# Nanobody variants against a Hemophilus-specific protein

A loop phenylalanine is the most distinctive residue of this site on the Hemophilus-specific protein from Pasteurellaceae, with several nanobody side chains gathered around its ring. The site also includes a strand surface and an acidic loop.

Target sequence, possibly a single domain: MSNYVKTELSEQFRIVAVEFDLEDNRIFELGERINAEYEVAYMNGYNWAAFLRAYLSIYRPSLLELLEEDPEAECYYVTYPLSEKSKEKARELKNIIVYLVENEDEILNFIGEHIDNIEWD

Starting nanobody: QLQLVESGGGLVQAGGSMRLSCAASGSISRYVMGWHRQAPGKQRELVAAIISGNTYYDDSVKGRFTISRDNTKNTVYLQMNSLKVEDTAVYYCARTSLFRPEEVYWGQGTQVTVSS

Structure prediction before any mutation:
């Protein structure tokens, strides 16, 4: 069950948000396996933001447009200004995160290929 | 249990300024932090709220009040300028969740009194 990543919108604030909960045991354990391969990748919320920014810049650059990041150590959290297009972007970002979580080798290969281009801090 | 502690209230003359603070015992960064007020004989009403860099203001306070936050101090602020007698109320800090809206935490409130 992929309840570790959720989307929600707020008409009041005119935003669509994506929350990726890094305290979920599956996600925490995934982060530990990534860190075992790459010492720099602690895979806290700041590292997940750095990785996703790099990944999206290559594979889905439109998802970075108007994206605001507000990560924490325990959470990757981002918002878009509310629009019909941003509802679709948030859903696509959620689906990409689910895909990556379920396809760990893609994460490891990407980090290995792009380690100098990921701004981990 | 999360605790919210408001401070900064008091007596101020109309036209004056005042800054309220709300210190949270836990994280505020991914939550909706709001200031509500309740005047005598009236219902509690939302005045201003913030989530990330996105803000909301009630029409009665737009241009006069500014909400802001400092995630490193788990503190949210309400800067109130050009105060009017109609702004007299108990001001309450609240933390709500966009993703779990039933999770609402309230502070105990701080009195703001605007005299003419």
């Amino acid at each position: 069950m992929s309840n570790y990543v959720k989307t929600e919108l707020s008409e009041q604030f005119r935003i669509v948000a994506v929350e990726f909960d890094l305290e979920d045991n599956r996600i925490f354990e995934l982060g530990e396996r990534i860190n075992a391969e790459y010492e720099v990748a602690y895979m806290n919320g700041y590292n997940w933001a750095a990785f996703l920014r790099a990944y999206l810049s290559i594979y889905r650059p439109s998802l970075l447009e108007l994206l605001e990041e507000d990560p924490e150590a325990e959470c990757y959290y981002v918002t878009y200004p509310l629009s019909e297009k941003s509802k679709e972007k948030a859903r696509e970002l959620k689906n990409i995160i689910v895909y990556l979580v379920e396809n760990e080798d893609e994460i490891l290969n990407f980090i290995g290929e792009h380690i100098d281009n990921i701004e981990w801090d | 249990q999360l605790q919210l502690v408001e401070s900064g209230g008091g007596l101020v003359q109309a036209g004056g300024s005042m800054r309220l603070s709300c210190a949270a015992s836990g994280s505020i960064s991914r939550y909706v932090m709001g200031w509500h007020r309740q005047a005598p004989g009236k219902q509690r009403e939302l005045v201003a709220a913030i989530i990330s860099g996105n803000t909301y203001y009630d029409d009665s306070v737009k241009g006069r009040f500014t909400i802001s936050r400092d995630n490193t101090k788990n503190t949210v602020y309400l800067q109130m300028n050009s105060l009017k007698v109609e702004d007299t109320a108990v001001y309450y800090c609240a933390r709500t969740s966009l993703f779990r809206p039933e999770e609402v935490y309230w502070g105990q409130g701080t009195q703001v009194t605007v005299s003419s």

Numbering runs sequentially along each chain and follows no antibody scheme. All structures and effects on binding are computed from a model's assessment of the interface, and none is measured.

At the start, the binder's Val32 in CDR1 and Ala49, Ile51, Asn54 and Tyr56 in CDR2 surround target Phe13. Binder Leu98, Phe99 and Arg100 in CDR3 lie against the strands, while Ser27, Ser29, Ser52 and framework Arg69 meet the acidic loop at target Asp70 and Glu72. Every substitution below is in the binder.

Round 1. Tyr56→Ser leaves predicted binding about the same as that of the starting design. Serine still contacts target Phe13, suggesting that this CDR2 position does not need an aromatic ring. The starting design is retained.

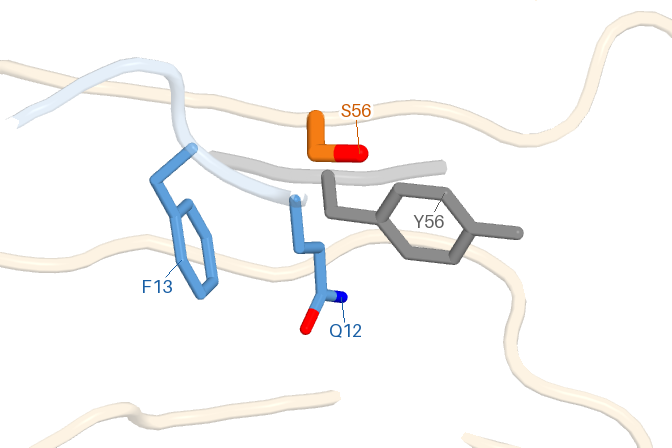
Tyr56→Ser near target Gln12 and Phe13, with the old side chain in gray, the new one in orange and target residues in blue. The close-ups each come from a single predicted structure, whose polar contacts are dashed; the text follows the consensus of the predictions, so the two can differ.

Round 2. Gly53→Ser is predicted to boost binding. Glycine has no consistent partner, whereas serine hydrogen-bonds to target Glu68 through both backbone and side chain. A small hydroxyl group suits a carboxylate neighbor and probably helps fasten CDR2 to the acidic loop. This becomes the best design so far.

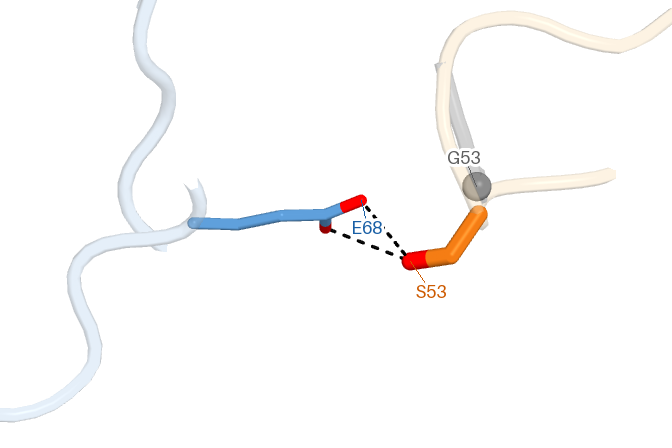
Gly53→Ser beside target Glu68.

Round 3. Arg30→Thr with Ala49→Ile gives a large predicted loss. Beforehand, Arg30 forms salt bridges with target Glu19 and Glu72 and rests against Cys75 and Tyr77, while Ala49 touches target Phe13. The variant cannot be placed reliably on the target, so its contacts are unknown, and the pairing hides which substitution is responsible. Both are dropped.

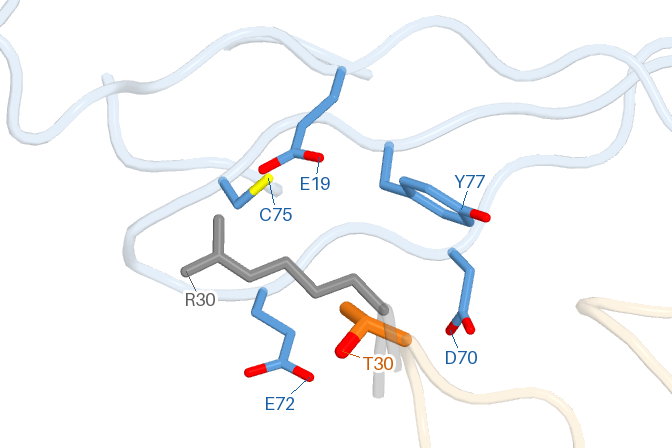
Arg30→Thr among target Glu19, Glu72, Cys75 and Tyr77.

Round 4. With Val32→Ile and Ile50→Met, the nanobody is predicted to bind better. Position 32 stays against target Phe13, and position 50 only grazes it before and after. Isoleucine's extra carbon may fill space beside the ring, but the contacts show no clear cause and neither change is tested alone. Both are carried forward.

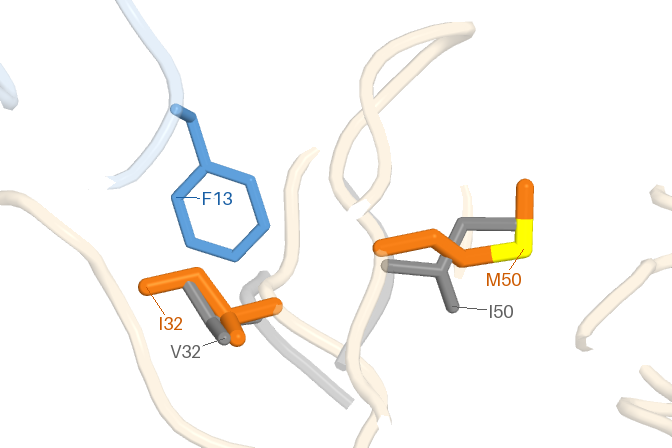
Val32→Ile and Ile50→Met near target Phe13.

Round 5. Leu98→Tyr is predicted to diminish binding sharply. Leucine lies against target Glu8 on the strand surface, while the tyrosine variant has no dependable modelled position. The longer, rigid ring may not fit the space that leucine occupies. Leu98 stays.

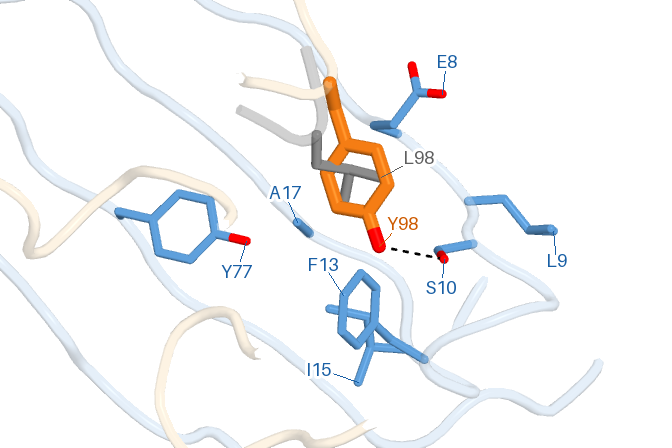
Leu98→Tyr with target Glu8, Ser10, Phe13 and Ile15.

Round 6. Leu98→Gln also brings a large predicted loss and is set aside. The complex is again too uncertain to show what replaces the contact with target Glu8. Glutamine is near leucine in size but polar, so bulk alone is unlikely to explain both results, and nonpolar character may matter too.

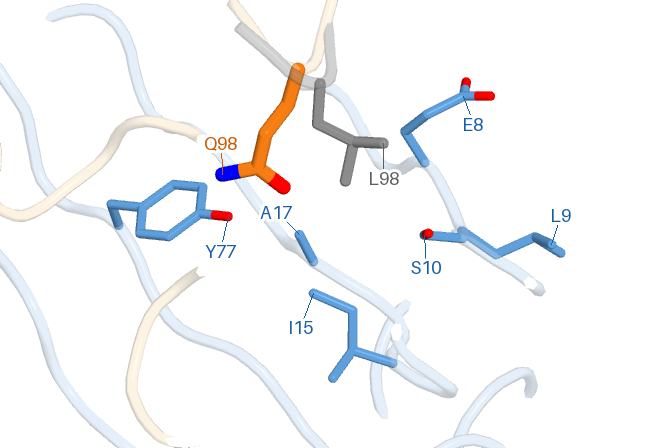
Leu98→Gln laid onto the earlier design's pose, near target Glu8, Leu9, Ser10 and Ile15.

Round 7. The Ala49→Leu variant is predicted to bind far worse. Leucine keeps alanine's contact with target Phe13, but binder Tyr56 loses its own. Since the Tyr56 ring appears dispensable in round 1, that loss may be a symptom of wider crowding around Phe13. Alanine is retained.

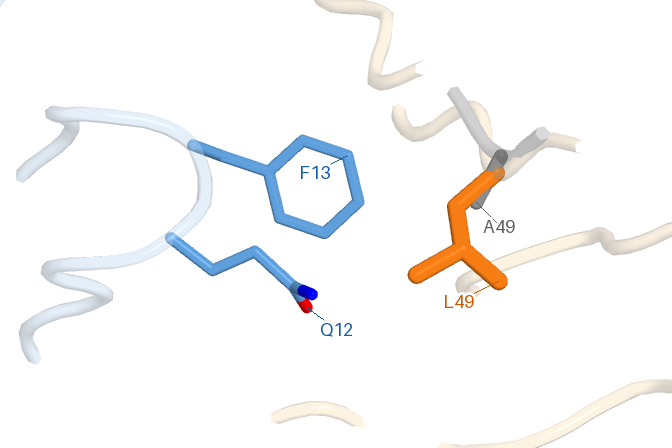
Ala49→Leu beside target Gln12 and Phe13.

Round 8. Combining Ser53→Gly with Leu98→Ile produces a large predicted loss. Glycine gives up the hydrogen bonds to target Glu68, while isoleucine touches target Leu9, Ser10 and Ile15 as well as Glu8. Binder Ser29 gains a hydrogen bond to target Glu72, but Ser52 loses its bond to target Asp70 and Arg100 its salt bridge to target Glu19. Undoing round 2 probably contributes, although isoleucine's share is unknown. Neither substitution is kept.

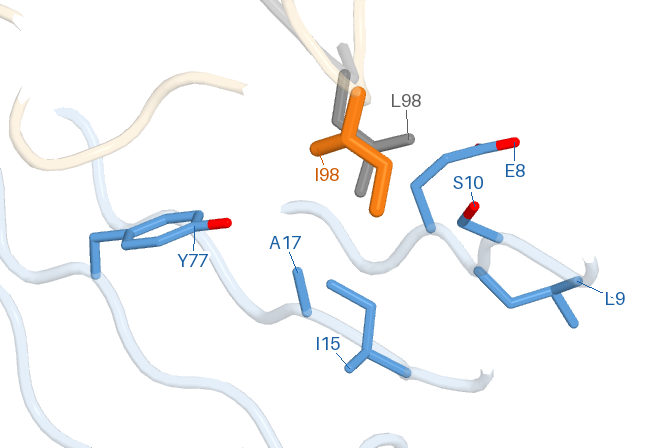
Leu98→Ile with target Glu8, Leu9, Ser10 and Ile15.

Round 9. Ser29→His makes no appreciable difference to predicted binding. Serine only brushes the acidic loop in the best design so far, whereas histidine hydrogen-bonds to target Asp70 and leans on Asp70 and Glu72. Binder Ile51 gains contact with target Tyr77, but the backbone hydrogen bond between Ser53 and target Glu68 disappears. These changes may cancel, and Ser29 stays.

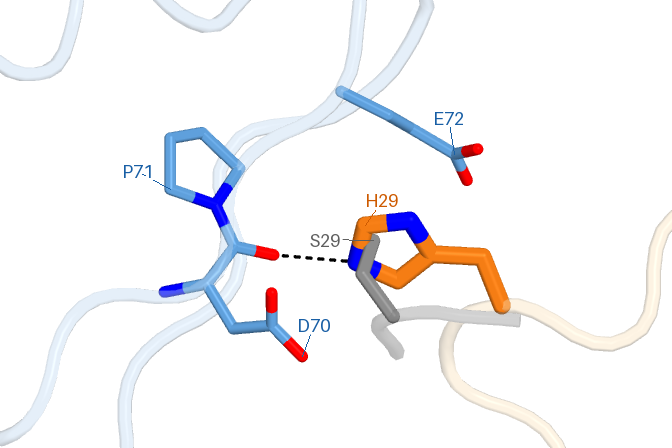
Ser29→His beside target Asp70, Pro71 and Glu72.

Round 10. Ser29→Ala is predicted to be roughly neutral. Alanine skims target Asp70 and Glu72 much as serine does, so the hydroxyl seems to contribute little. With three different side chains faring alike, the position looks tolerant. The best design so far is unchanged.

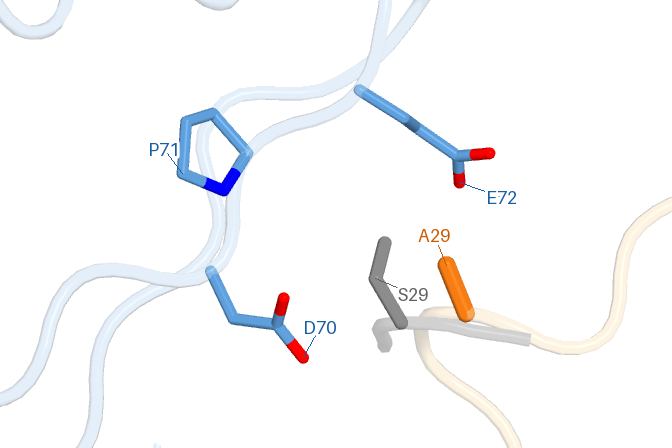
Ser29→Ala beside target Asp70, Pro71 and Glu72.

Round 11. Asn54→Leu and Phe99→Tyr together are predicted to diminish binding greatly. Asn54 ordinarily sits against target Phe13 and Ile15, and Phe99 spans target Lys6, Thr7, Glu8, Ala17, Val18, Glu19 and Tyr77. No trustworthy arrangement emerges for the variant, and either change could be the cause. Both are discarded.

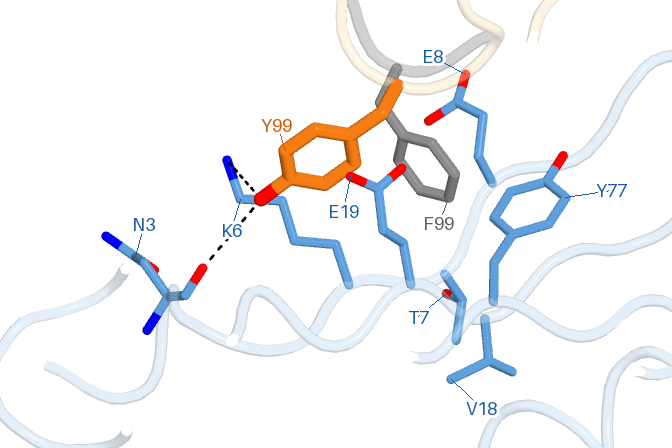
Phe99→Tyr among target Lys6, Thr7, Glu8, Glu19 and Tyr77.

Round 12. Ile32→Phe leads to a steep predicted loss. Both side chains touch target Phe13, so the contacts alone do not explain it. Given that valine and isoleucine are accommodated, an aromatic ring is plausibly too bulky here. Ile32 remains.

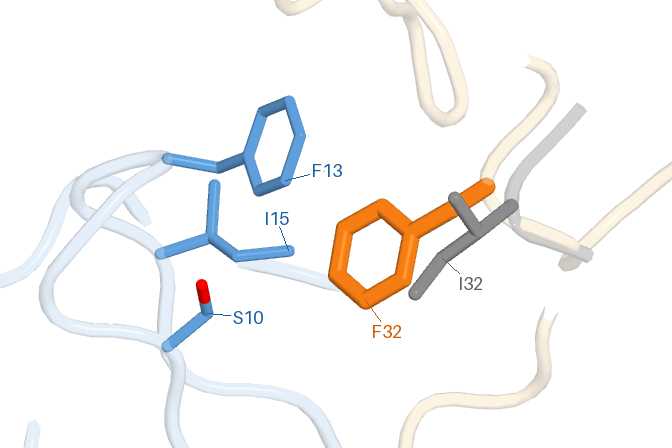
Ile32→Phe near target Ser10, Phe13 and Ile15.

Round 13. Arg30→Gly yields a large predicted gain. Arginine's salt bridges to target Glu19 and Glu72 vanish, along with its packing against Glu72, Cys75 and Tyr77. In exchange, the glycine backbone hydrogen-bonds to target Asp70, and binder Ser52 settles against the same residue. Glycine's small size and flexibility may let CDR1 fit the acidic loop more closely. Arginine is evidently dispensable, which casts suspicion on Ala49→Ile in round 3, though threonine need not behave like glycine. This is now the best design so far.

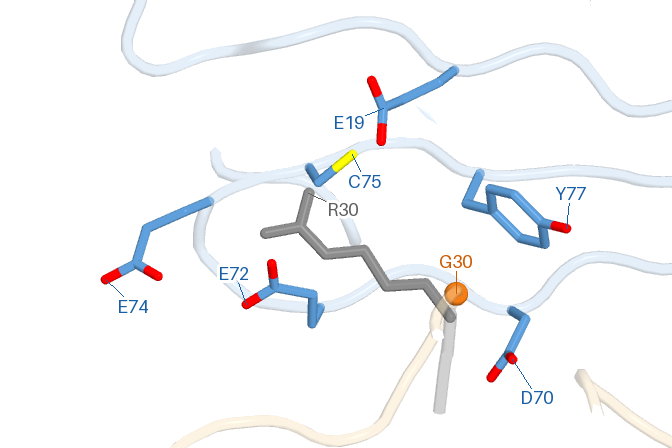
Arg30→Gly with target Glu19, Asp70, Glu72, Cys75 and Tyr77.

Round 14. With Phe99→Met, the design is predicted to bind much worse. Methionine still reaches target Lys6, Glu8 and Glu19 but misses Thr7, Ala17, Val18 and Tyr77. Binder Arg100 loses its salt bridge to target Glu19, although it also escapes the like charge of Lys6. A broad, flat ring seems to cover these strands better than a flexible chain, and Phe99 is kept.

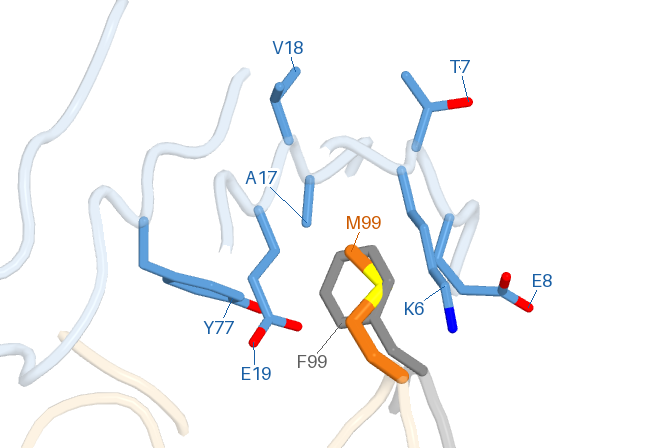
Phe99→Met among target Lys6, Glu8, Ala17, Glu19 and Tyr77.

Round 15. Asn54→Leu, this time alone, causes a large predicted loss and is rejected. Leucine preserves contact with target Phe13 and Ile15, but its CDR2 neighbors suffer: Ala49 leaves target Phe13, Ser52 no longer packs against target Asp70, and Ser53 loses its backbone bond to target Glu68. Asparagine may therefore support the loop's shape. This substitution could account for round 11, leaving the effect of Phe99→Tyr unresolved.

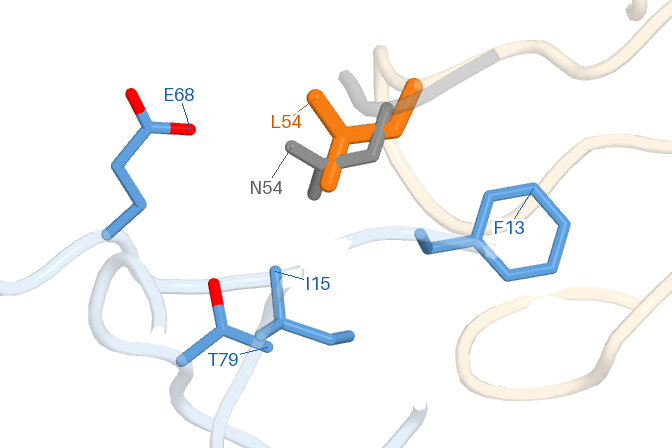
Asn54→Leu near target Phe13, Ile15, Glu68 and Thr79.

Round 16. Ser27→Met is predicted to diminish binding. Serine lies against target Glu72, whereas methionine contacts Glu74 instead. A long nonpolar chain is probably a poorer match for this acidic stretch than a small polar one, and serine stays.

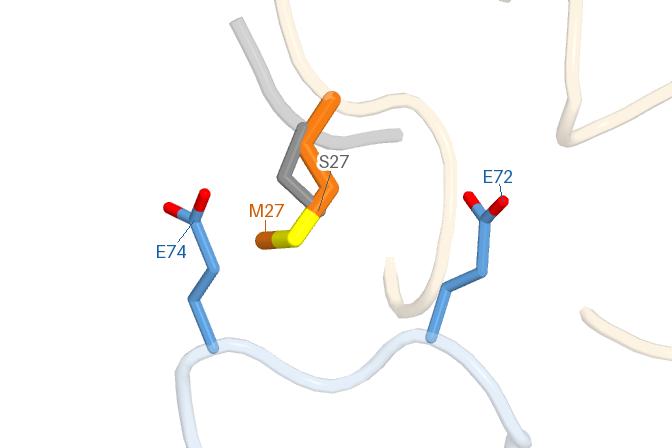
Ser27→Met beside target Glu72 and Glu74.

The best design overall comes from round 13. It carries Arg30→Gly, Val32→Ile, Ile50→Met and Gly53→Ser, has a confidently modelled interface, and is predicted to bind far better than the start.

Final nanobody: QLQLVESGGGLVQAGGSMRLSCAASGSISGYIMGWHRQAPGKQRELVAAMISSNTYYDDSVKGRFTISRDNTKNTVYLQMNSLKVEDTAVYYCARTSLFRPEEVYWGQGTQVTVSS

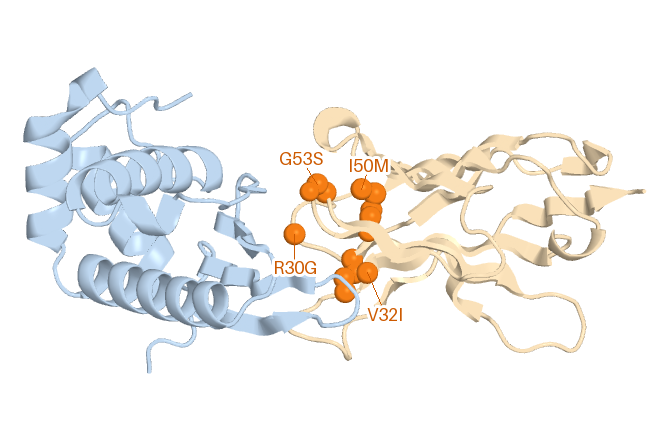
The whole final complex, with the target in pale blue, the binder in pale orange and side chains that differ from the start as orange spheres.

Around target Phe13, the predictions favor a closely fitted set of binder side chains: small Ala49, polar Asn54 and aliphatic Ile32, whose benefit is seen only together with Met50. Ile51 also lines this patch but is never varied. Phenylalanine at 32 and leucine at 49 or 54 are best avoided, even though each still touches the ring, while position 56 tolerates serine.

On the target's strands, the predictions favor binder Leu98 and aromatic Phe99, with Arg100 paired to target Glu19. Tyrosine or glutamine at 98 and methionine at 99 carry large predicted losses.

Along the acidic loop, they favor small binder residues that offer hydrogen bonds: Gly30 and Ser52 to target Asp70, and Ser53 to target Glu68. Framework Arg69 and Asn71 also engage Asp70, although they, like Ser52, are untested. Serine is preferred to methionine at 27, and position 29 is permissive. Despite the surrounding negative charge, the predictions strongly favor glycine and its backbone hydrogen bond over a salt-bridging arginine at position 30.